A binder to the DUF1508 domain-containing protein from Microbacteriaceae faces a mixed chemical problem. Oily side chains from strand and helix lie beside polar loops and exposed backbone, so it must cover nonpolar surface while supplying partners for the polar groups it takes away from water. Nothing here has been assayed: structures and effects on binding alike are model predictions.

Target sequence: MVTMTELFFLVDAGEGRWYVRHQLTDEPAGSILRTSRGYALMNTEKRPLGTYDTIADALRSLYATV

Starting nanobody sequence: QVQLQESGGGLVQAGGSLRLSCAASGSTSSIKAMGWYRQAPGKEREFVAGITSLRRTNYADSVKGRFTISRDNDTVYLQMNSLKPEDTAVYYCAANPYSYVSVAEEVKYWGQGTQVTVSS

Structure prediction before any mutation:
Amino acid sequence: MVTMTELFFLVDAGEGRWYVRHQLTDEPAGSILRTSRGYALMNTEKRPLGTYDTIADALRSLYATV
Amino acid sequence: QVQLQESGGGLVQAGGSLRLSCAASGSTSSIKAMGWYRQAPGKEREFVAGITSLRRTNYADSVKGRFTISRDNDTVYLQMNSLKPEDTAVYYCAANPYSYVSVAEEVKYWGQGTQVTVSS
């Protein structure tokens, strides 16, 4: 099954921050910041896409936009 | 289920090198990323390095340029060069059905740990 589990990978940026990259191309796909309210997802234009309970949910939402 | 077994830890002088191995067994076809964490006494477990099934790698800033992660089938390796006393920790192998392991709370499989001690 094709899912977000295979489309993206994360680059650790420290201090609860991750860059999201496309696994096949290594191109930027967004970023995630851990906050007190969950994981805040931004797209490559640094526009907020939402806050999610898990990284998996954030990536699932990002997958839906591409 | 997946089992992870680390090996290769030990005592080494500062400036030295060690190579850790982690062999995965069981239902390994579901694994999309593997990597390493470490935990020093009195500190939280921290991400060290990860590698995906497509061999995308990423590293914590504190180990970049000194550590190299690699993969051969279901075995992942961590080559640790230019070791410092600050690298002293228990090193844990991690594996995940997602193509990332750099989020500790979402790691599905952990190894038992192998001690690395770097003396000054």

Numbering runs sequentially along each chain, without an antibody scheme. Every replacement is in the binder and is made on the best design so far, initially the starting nanobody.

## Mutant 1

The binder with Ser99Tyr and Val103Ala is predicted to bind far less avidly than the starting design. In CDR3, Ser99 hydrogen-bonds to the backbone of target Thr5 and Phe8, while Val103 rests against target Trp18 and Ile55. The mutant has no reliable placement. Tyrosine may crowd the backbone, or alanine may leave a gap.

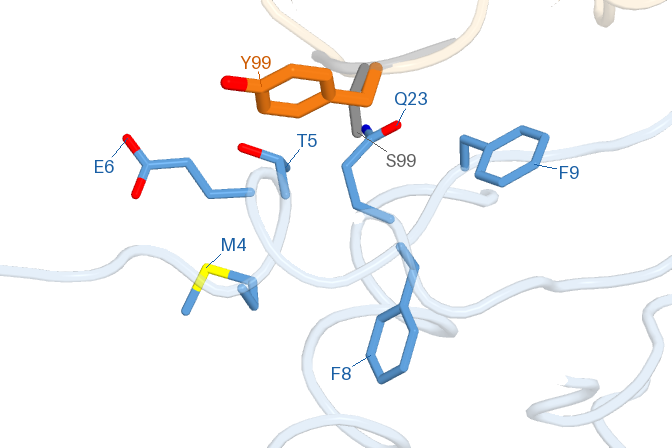
Ser99Tyr near target Thr5 and Phe8, with the old side chain gray, the new one orange and target residues blue. Dashes in these pictures mark polar contacts in a single prediction; only those that persist from model to model count as bonds in the text.

## Mutant 2

With Tyr100Phe and Glu106Asp in CDR3, predicted engagement of the target wanes. Phenylalanine keeps tyrosine's contacts with target Leu10, Ile55 and Leu59 but lacks the hydroxyl that bonds to the target's Ala56 backbone. The shorter aspartate holds target Ile55 but loses Thr54 and Ala56. Both shed polar contacts, so neither can be singled out.

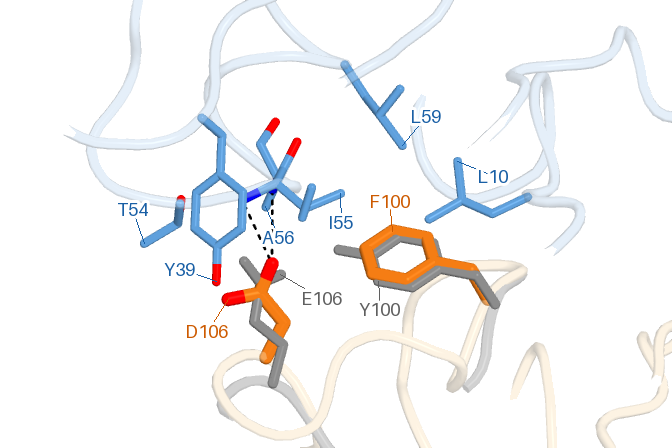
Tyr100Phe and Glu106Asp beside target Leu10, Thr54, Ile55, Ala56 and Leu59.

## Mutant 3

Consider Ser53Ile and Tyr98Asp, which together worsen predicted binding. CDR2 position 53 only grazes target Gln23 either way. In CDR3, Tyr98 covers target Met4, Thr5 and Ala56, whereas aspartate touches and hydrogen-bonds to Thr5 alone. Binder residues 99 and 100 also lose hydrogen bonds, suggesting that the ring helps seat the loop.

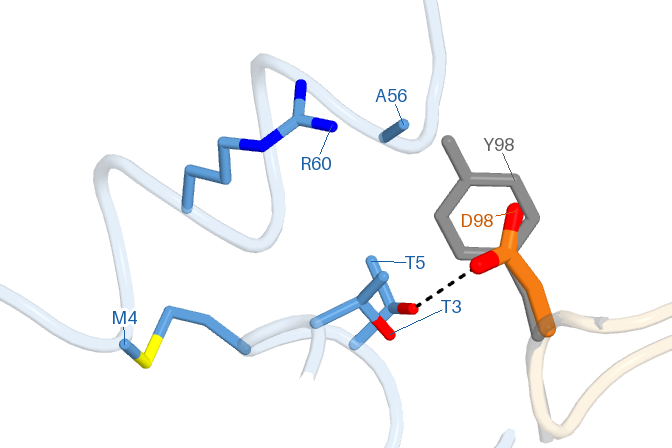
Tyr98Asp beside target Met4, Thr5 and Ala56.

## Mutant 4

Once Leu54Tyr and Arg56Gln are made in CDR2, the modelled interaction is undermined. Tyrosine extends leucine's contact with target Gln23 to Glu6 and Leu24. Glutamine keeps target Phe9 and the Gln23 backbone but loses arginine's hold on Asp26 and the Leu24 backbone. The added surface may not repay the loss of a long, positive hydrogen-bond donor.

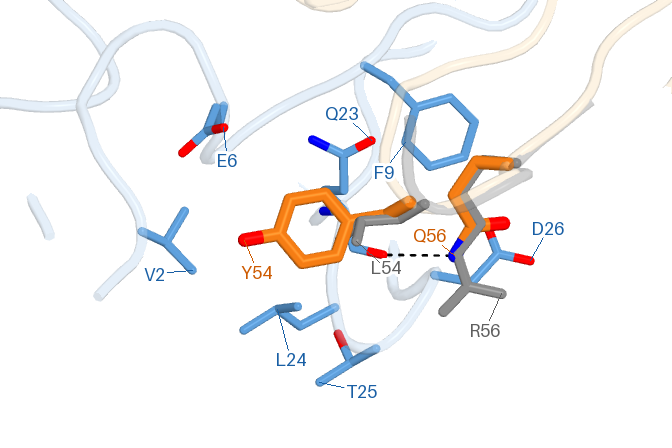
Leu54Tyr and Arg56Gln among target Glu6, Phe9, Gln23, Leu24 and Asp26.

## Mutant 5

As for Leu54Glu with Ser102Thr, this binder is predicted to bind far more loosely, with no dependable pose. Leu54 normally leans on target Gln23, and CDR3 Ser102 bonds through its backbone to target Trp18. Glutamate brings charge toward an already acidic region, while threonine's branch could strain the loop.

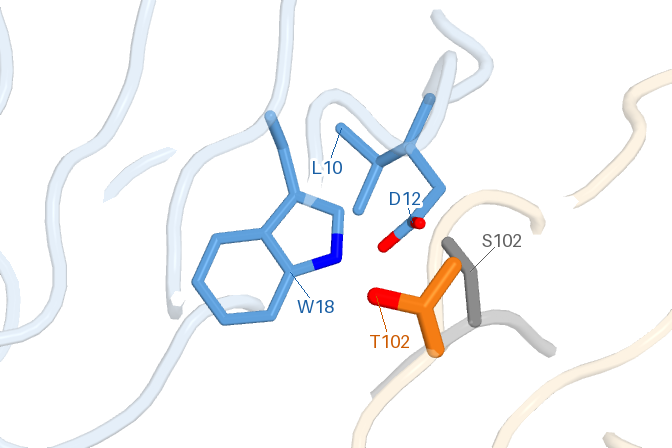
Ser102Thr, laid onto the earlier design's pose, near target Leu10, Asp12 and Trp18.

## Mutant 6

Predicted binding after Arg56Tyr and Ser102Ala is far worse than that of the best design so far. No convincing complex emerges. Alanine retains the backbone that Ser102 offers target Trp18, but a rigid tyrosine is unlikely to copy arginine's bonds to the target's Gln23 and Leu24 backbone, making it the likelier suspect.

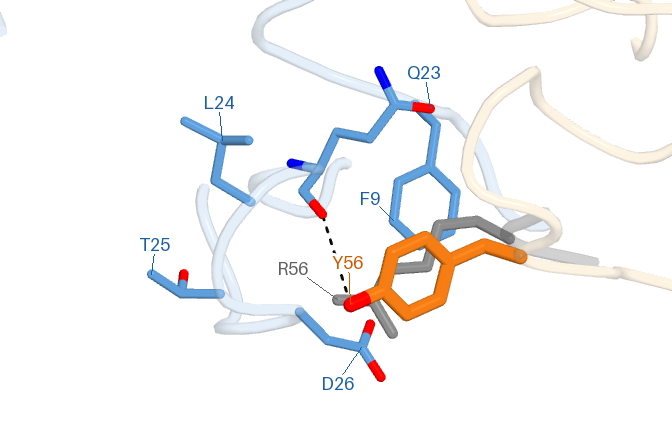
Arg56Tyr beside target Phe9, Gln23, Leu24 and Asp26.

## Mutant 7

The binder with Arg56Tyr and Glu105Gly should, by prediction, bind far less avidly, and again cannot be placed with confidence. Glycine removes the salt bridge from CDR3 Glu105 to target Arg34. Suspicion grows around Arg56Tyr, though it is not tested alone.

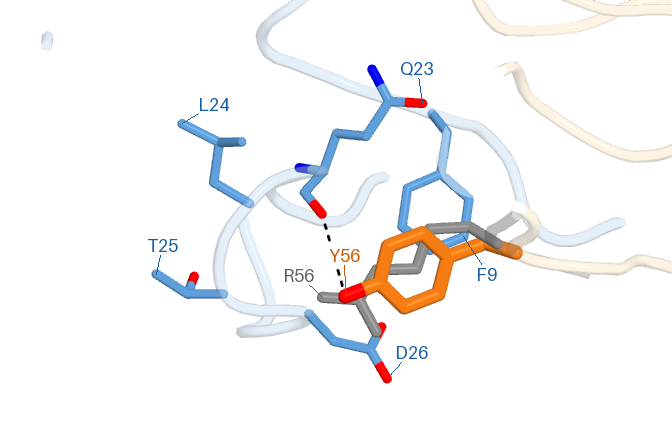
Arg56Tyr near the target's Phe9 and its loop from Gln23 to Asp26.

## Mutant 8

With Tyr100Phe and Ser102Gly, predicted engagement persists about unchanged. Phenylalanine still meets target Leu10, Ile55 and Leu59 without the bond to Ala56, and glycine merely brushes target Trp18. Both lost hydrogen bonds seem dispensable here, although a new contact between binder Ser99 and target Glu6 may compensate. The starting design remains the best so far.

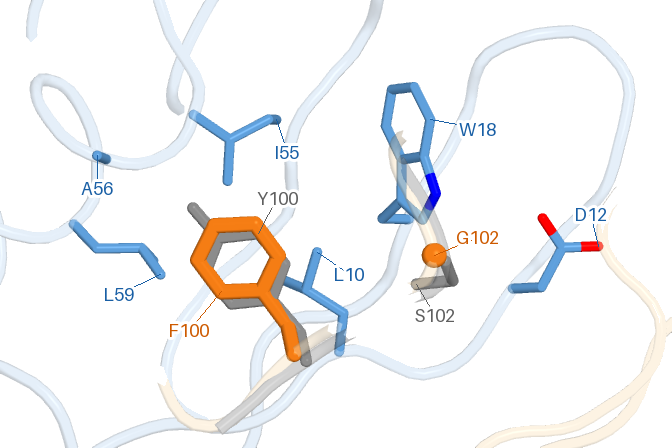
Tyr100Phe and Ser102Gly beside target Leu10, Trp18, Ile55, Ala56 and Leu59.

## Mutant 9

Consider Lys32His and Ser99Val, which greatly worsen predicted binding and leave the pose unresolved. CDR1 Lys32 forms a salt bridge with target Glu6 that a shorter, mostly neutral histidine would struggle to keep. Valine has no hydroxyl to offer the target backbone at Thr5 and Phe8. Either loss could matter.

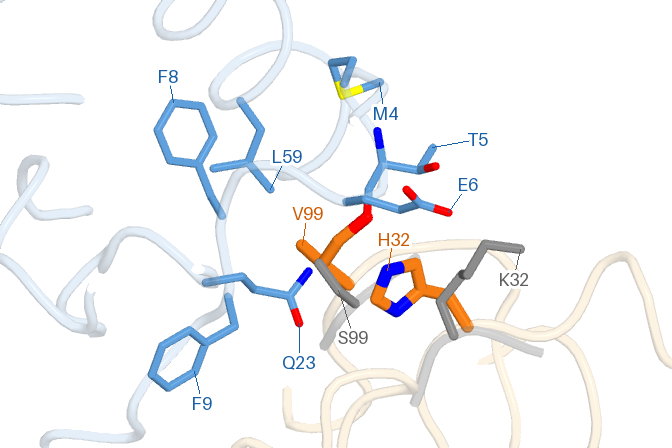
Lys32His and Ser99Val near target Thr5, Glu6 and Phe8.

## Mutant 10

Once Tyr100Phe and Val103Phe are made, the modelled interaction is severely undermined, and no trustworthy arrangement remains. Since Tyr100Phe is tolerated in mutant 8, position 103 is the likelier cause. Valine's space against target Trp18 and Ile55 may be too small for a ring.

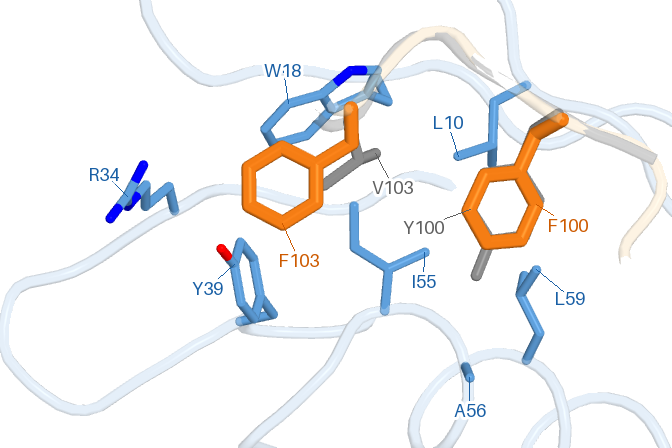
Tyr100Phe and Val103Phe among target Leu10, Trp18, Tyr39, Ile55 and Leu59.

## Mutant 11

As for Thr52Lys with Tyr100Phe, the prediction is much looser binding, without a settled pose. CDR2 Thr52 sits against target Phe9 and hydrogen-bonds to target Gln23. With Tyr100Phe tolerated elsewhere, a plausible reading is that a long, charged lysine fits poorly into this compact spot.

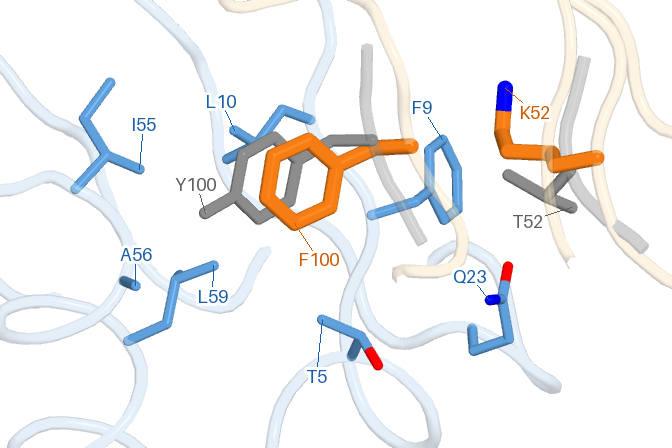
Thr52Lys and Tyr100Phe near target Phe9, Leu10, Gln23, Ile55 and Leu59.

## Mutant 12

Predicted binding after Thr52Gln and Glu106His is far worse than that of the best design so far, and the binder's position is uncertain. Glutamine is polar but longer than threonine, and may overshoot target Gln23. Histidine removes the carboxylate that bonds to the backbone of target Ile55 and Ala56. Their effects cannot be separated.

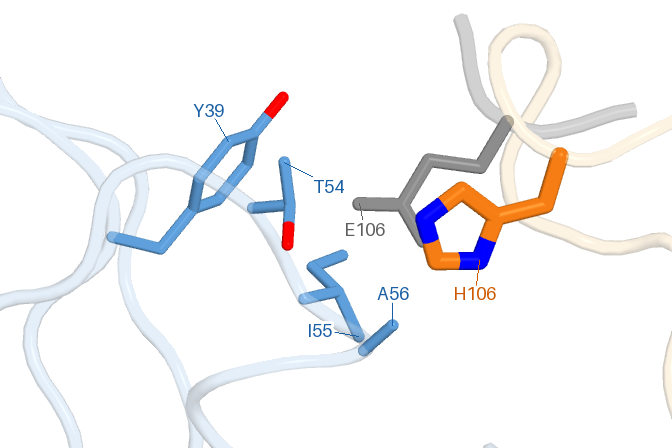
Glu106His beside target Thr54, Ile55 and Ala56.

## Mutant 13

The binder with Tyr100Leu and Val103Pro is expected to bind far less avidly, and has no credible pose. Both stay nonpolar, but leucine gives up the broad ring against target Leu10, Ile55 and Leu59, and proline constrains the backbone near target Trp18. Shape probably matters as well as oiliness.

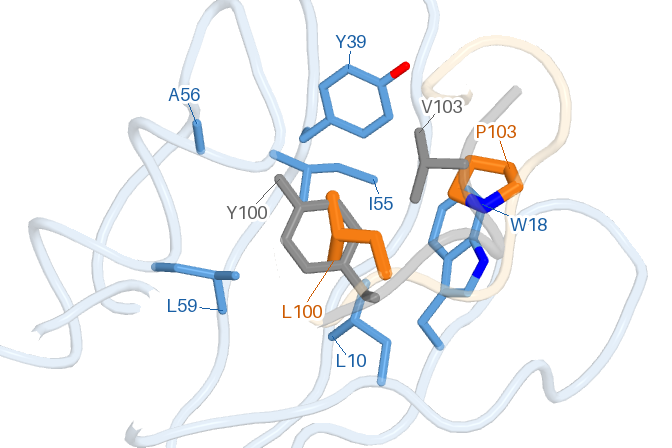
Tyr100Leu and Val103Pro among target Leu10, Trp18, Ile55 and Leu59.

## Mutant 14

With Thr52Ala and Tyr98Arg, predicted engagement wanes sharply. Alanine keeps target Phe9 but loses Gln23, which bonds to binder Ser53 and Leu54 instead. Arginine gives up target Met4 and Thr5 and only skims Ala56. Binder Asn58 and Ser99 also lose bonds to the target backbone, suggesting a wider shift in seating.

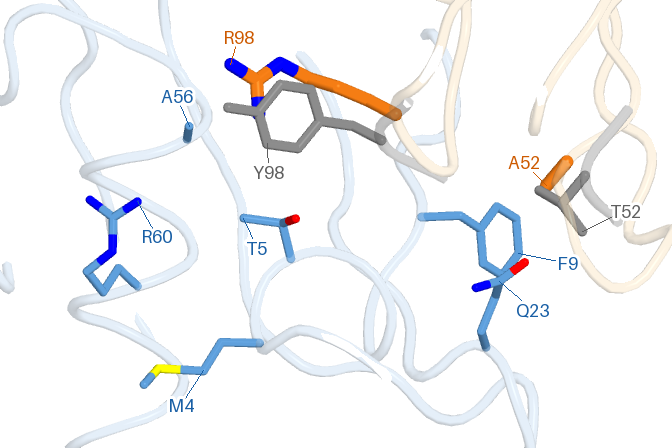
Thr52Ala and Tyr98Arg near target Met4, Thr5, Phe9, Gln23 and Ala56.

## Mutant 15

Consider Asn58Ser and Tyr100Trp, which together improve predicted binding. Tryptophan loses tyrosine's hydrogen bond but rests on target Thr5 and Ala56 as well as Leu10, Ile55 and Leu59. In CDR2, serine keeps asparagine's bond to the target's Asp12 backbone and loses the one to Leu10. Binder Val103 and Glu105 also gain target Tyr39, while Glu106 loses Thr54 and Ala56. Broader nonpolar coverage is a plausible explanation, though neither replacement is isolated. Both carry forward into the new best design so far.

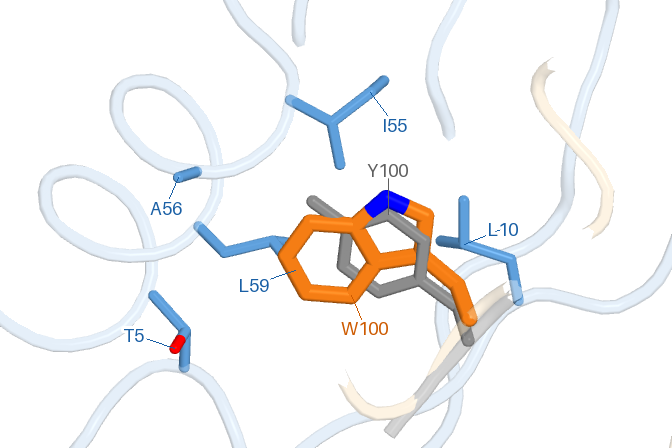
Tyr100Trp against target Thr5, Leu10, Ile55, Ala56 and Leu59.

## Mutant 16

Once Arg56Tyr and Ser99Arg are made on this design, the modelled interaction is badly undermined, leaving no reliable pose. Both alter residues that bond to the target backbone: Arg56 at Gln23 and Leu24, Ser99 at Thr5 and Phe8. Tyrosine may lack the right geometry, and arginine may be too large for serine's place.

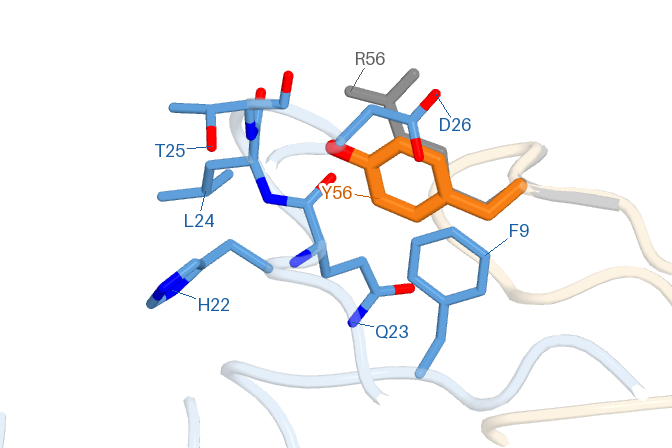
Arg56Tyr, laid onto the earlier design's pose, near target Phe9, Gln23, Leu24 and Asp26.

## Mutant 17

As for Tyr59Ile with Glu106Asp, this binder is predicted to bind more tightly than the best design so far, and both carry forward. CDR2 Tyr59 only grazes target Asp12, and isoleucine makes no lasting contact. Aspartate gives up glutamate's backbone bond to target Ile55 and scarcely reaches it. The contacts do not explain the gain. Since Glu106Asp also appears in the less favorable mutant 2, its effect may depend on its companions.

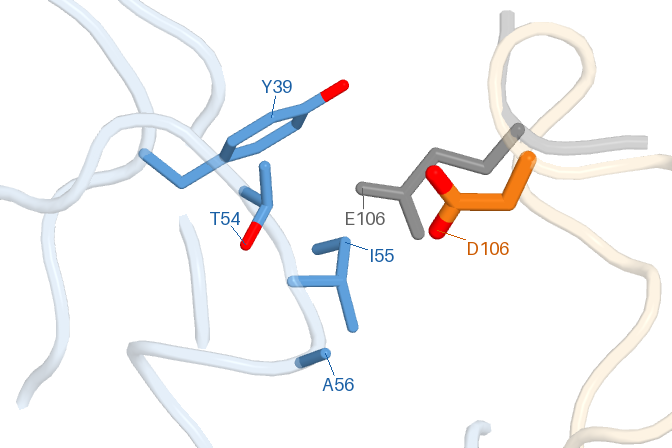
Glu106Asp near target Tyr39, Thr54, Ile55 and Ala56.

## What this target wants from a binder

The best design overall is mutant 17, carrying Asn58Ser, Tyr59Ile, Tyr100Trp and Glu106Asp. It is predicted to bind better than the start, with moderate confidence in its interface.

Final sequence: QVQLQESGGGLVQAGGSLRLSCAASGSTSSIKAMGWYRQAPGKEREFVAGITSLRRTSIADSVKGRFTISRDNDTVYLQMNSLKPEDTAVYYCAANPYSWVSVAEDVKYWGQGTQVTVSS

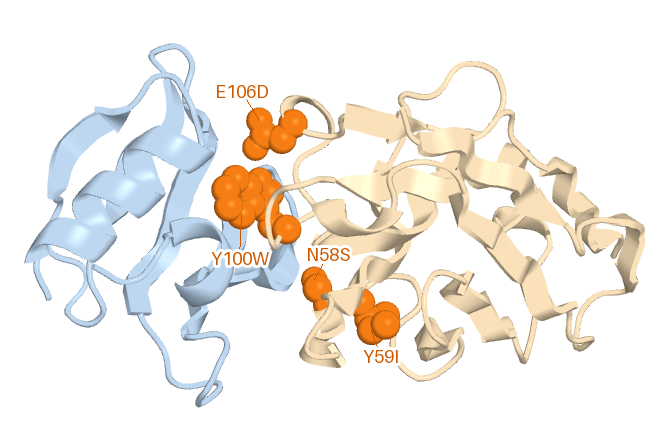
The final complex, with the target pale blue, the binder pale orange and side chains that differ from the start as orange spheres.

The predictions favor a nonpolar CDR3 core: a large aromatic at binder position 100 over target Leu10, Ile55, Ala56 and Leu59, a compact valine at 103 against target Trp18, Tyr39 and Ile55, and tyrosine at 98 beside target Ala56.

Around that core they favor polar side chains of suitable length. Binder Ser99, Ser58 and Arg56 bond to the target backbone, and Thr52 fits against target Phe9 and Gln23. Binder Phe47, Leu54 and Ser102 complete the interface, while Lys32, Glu105 and Asp106 are not among its main final contacts.

Because replacements come in pairs, the cautions are inferences. The predictions argue against enlarging binder Ser99, resizing Thr52 or Val103, putting a charge at 98, or exchanging Arg56 for tyrosine or glutamine.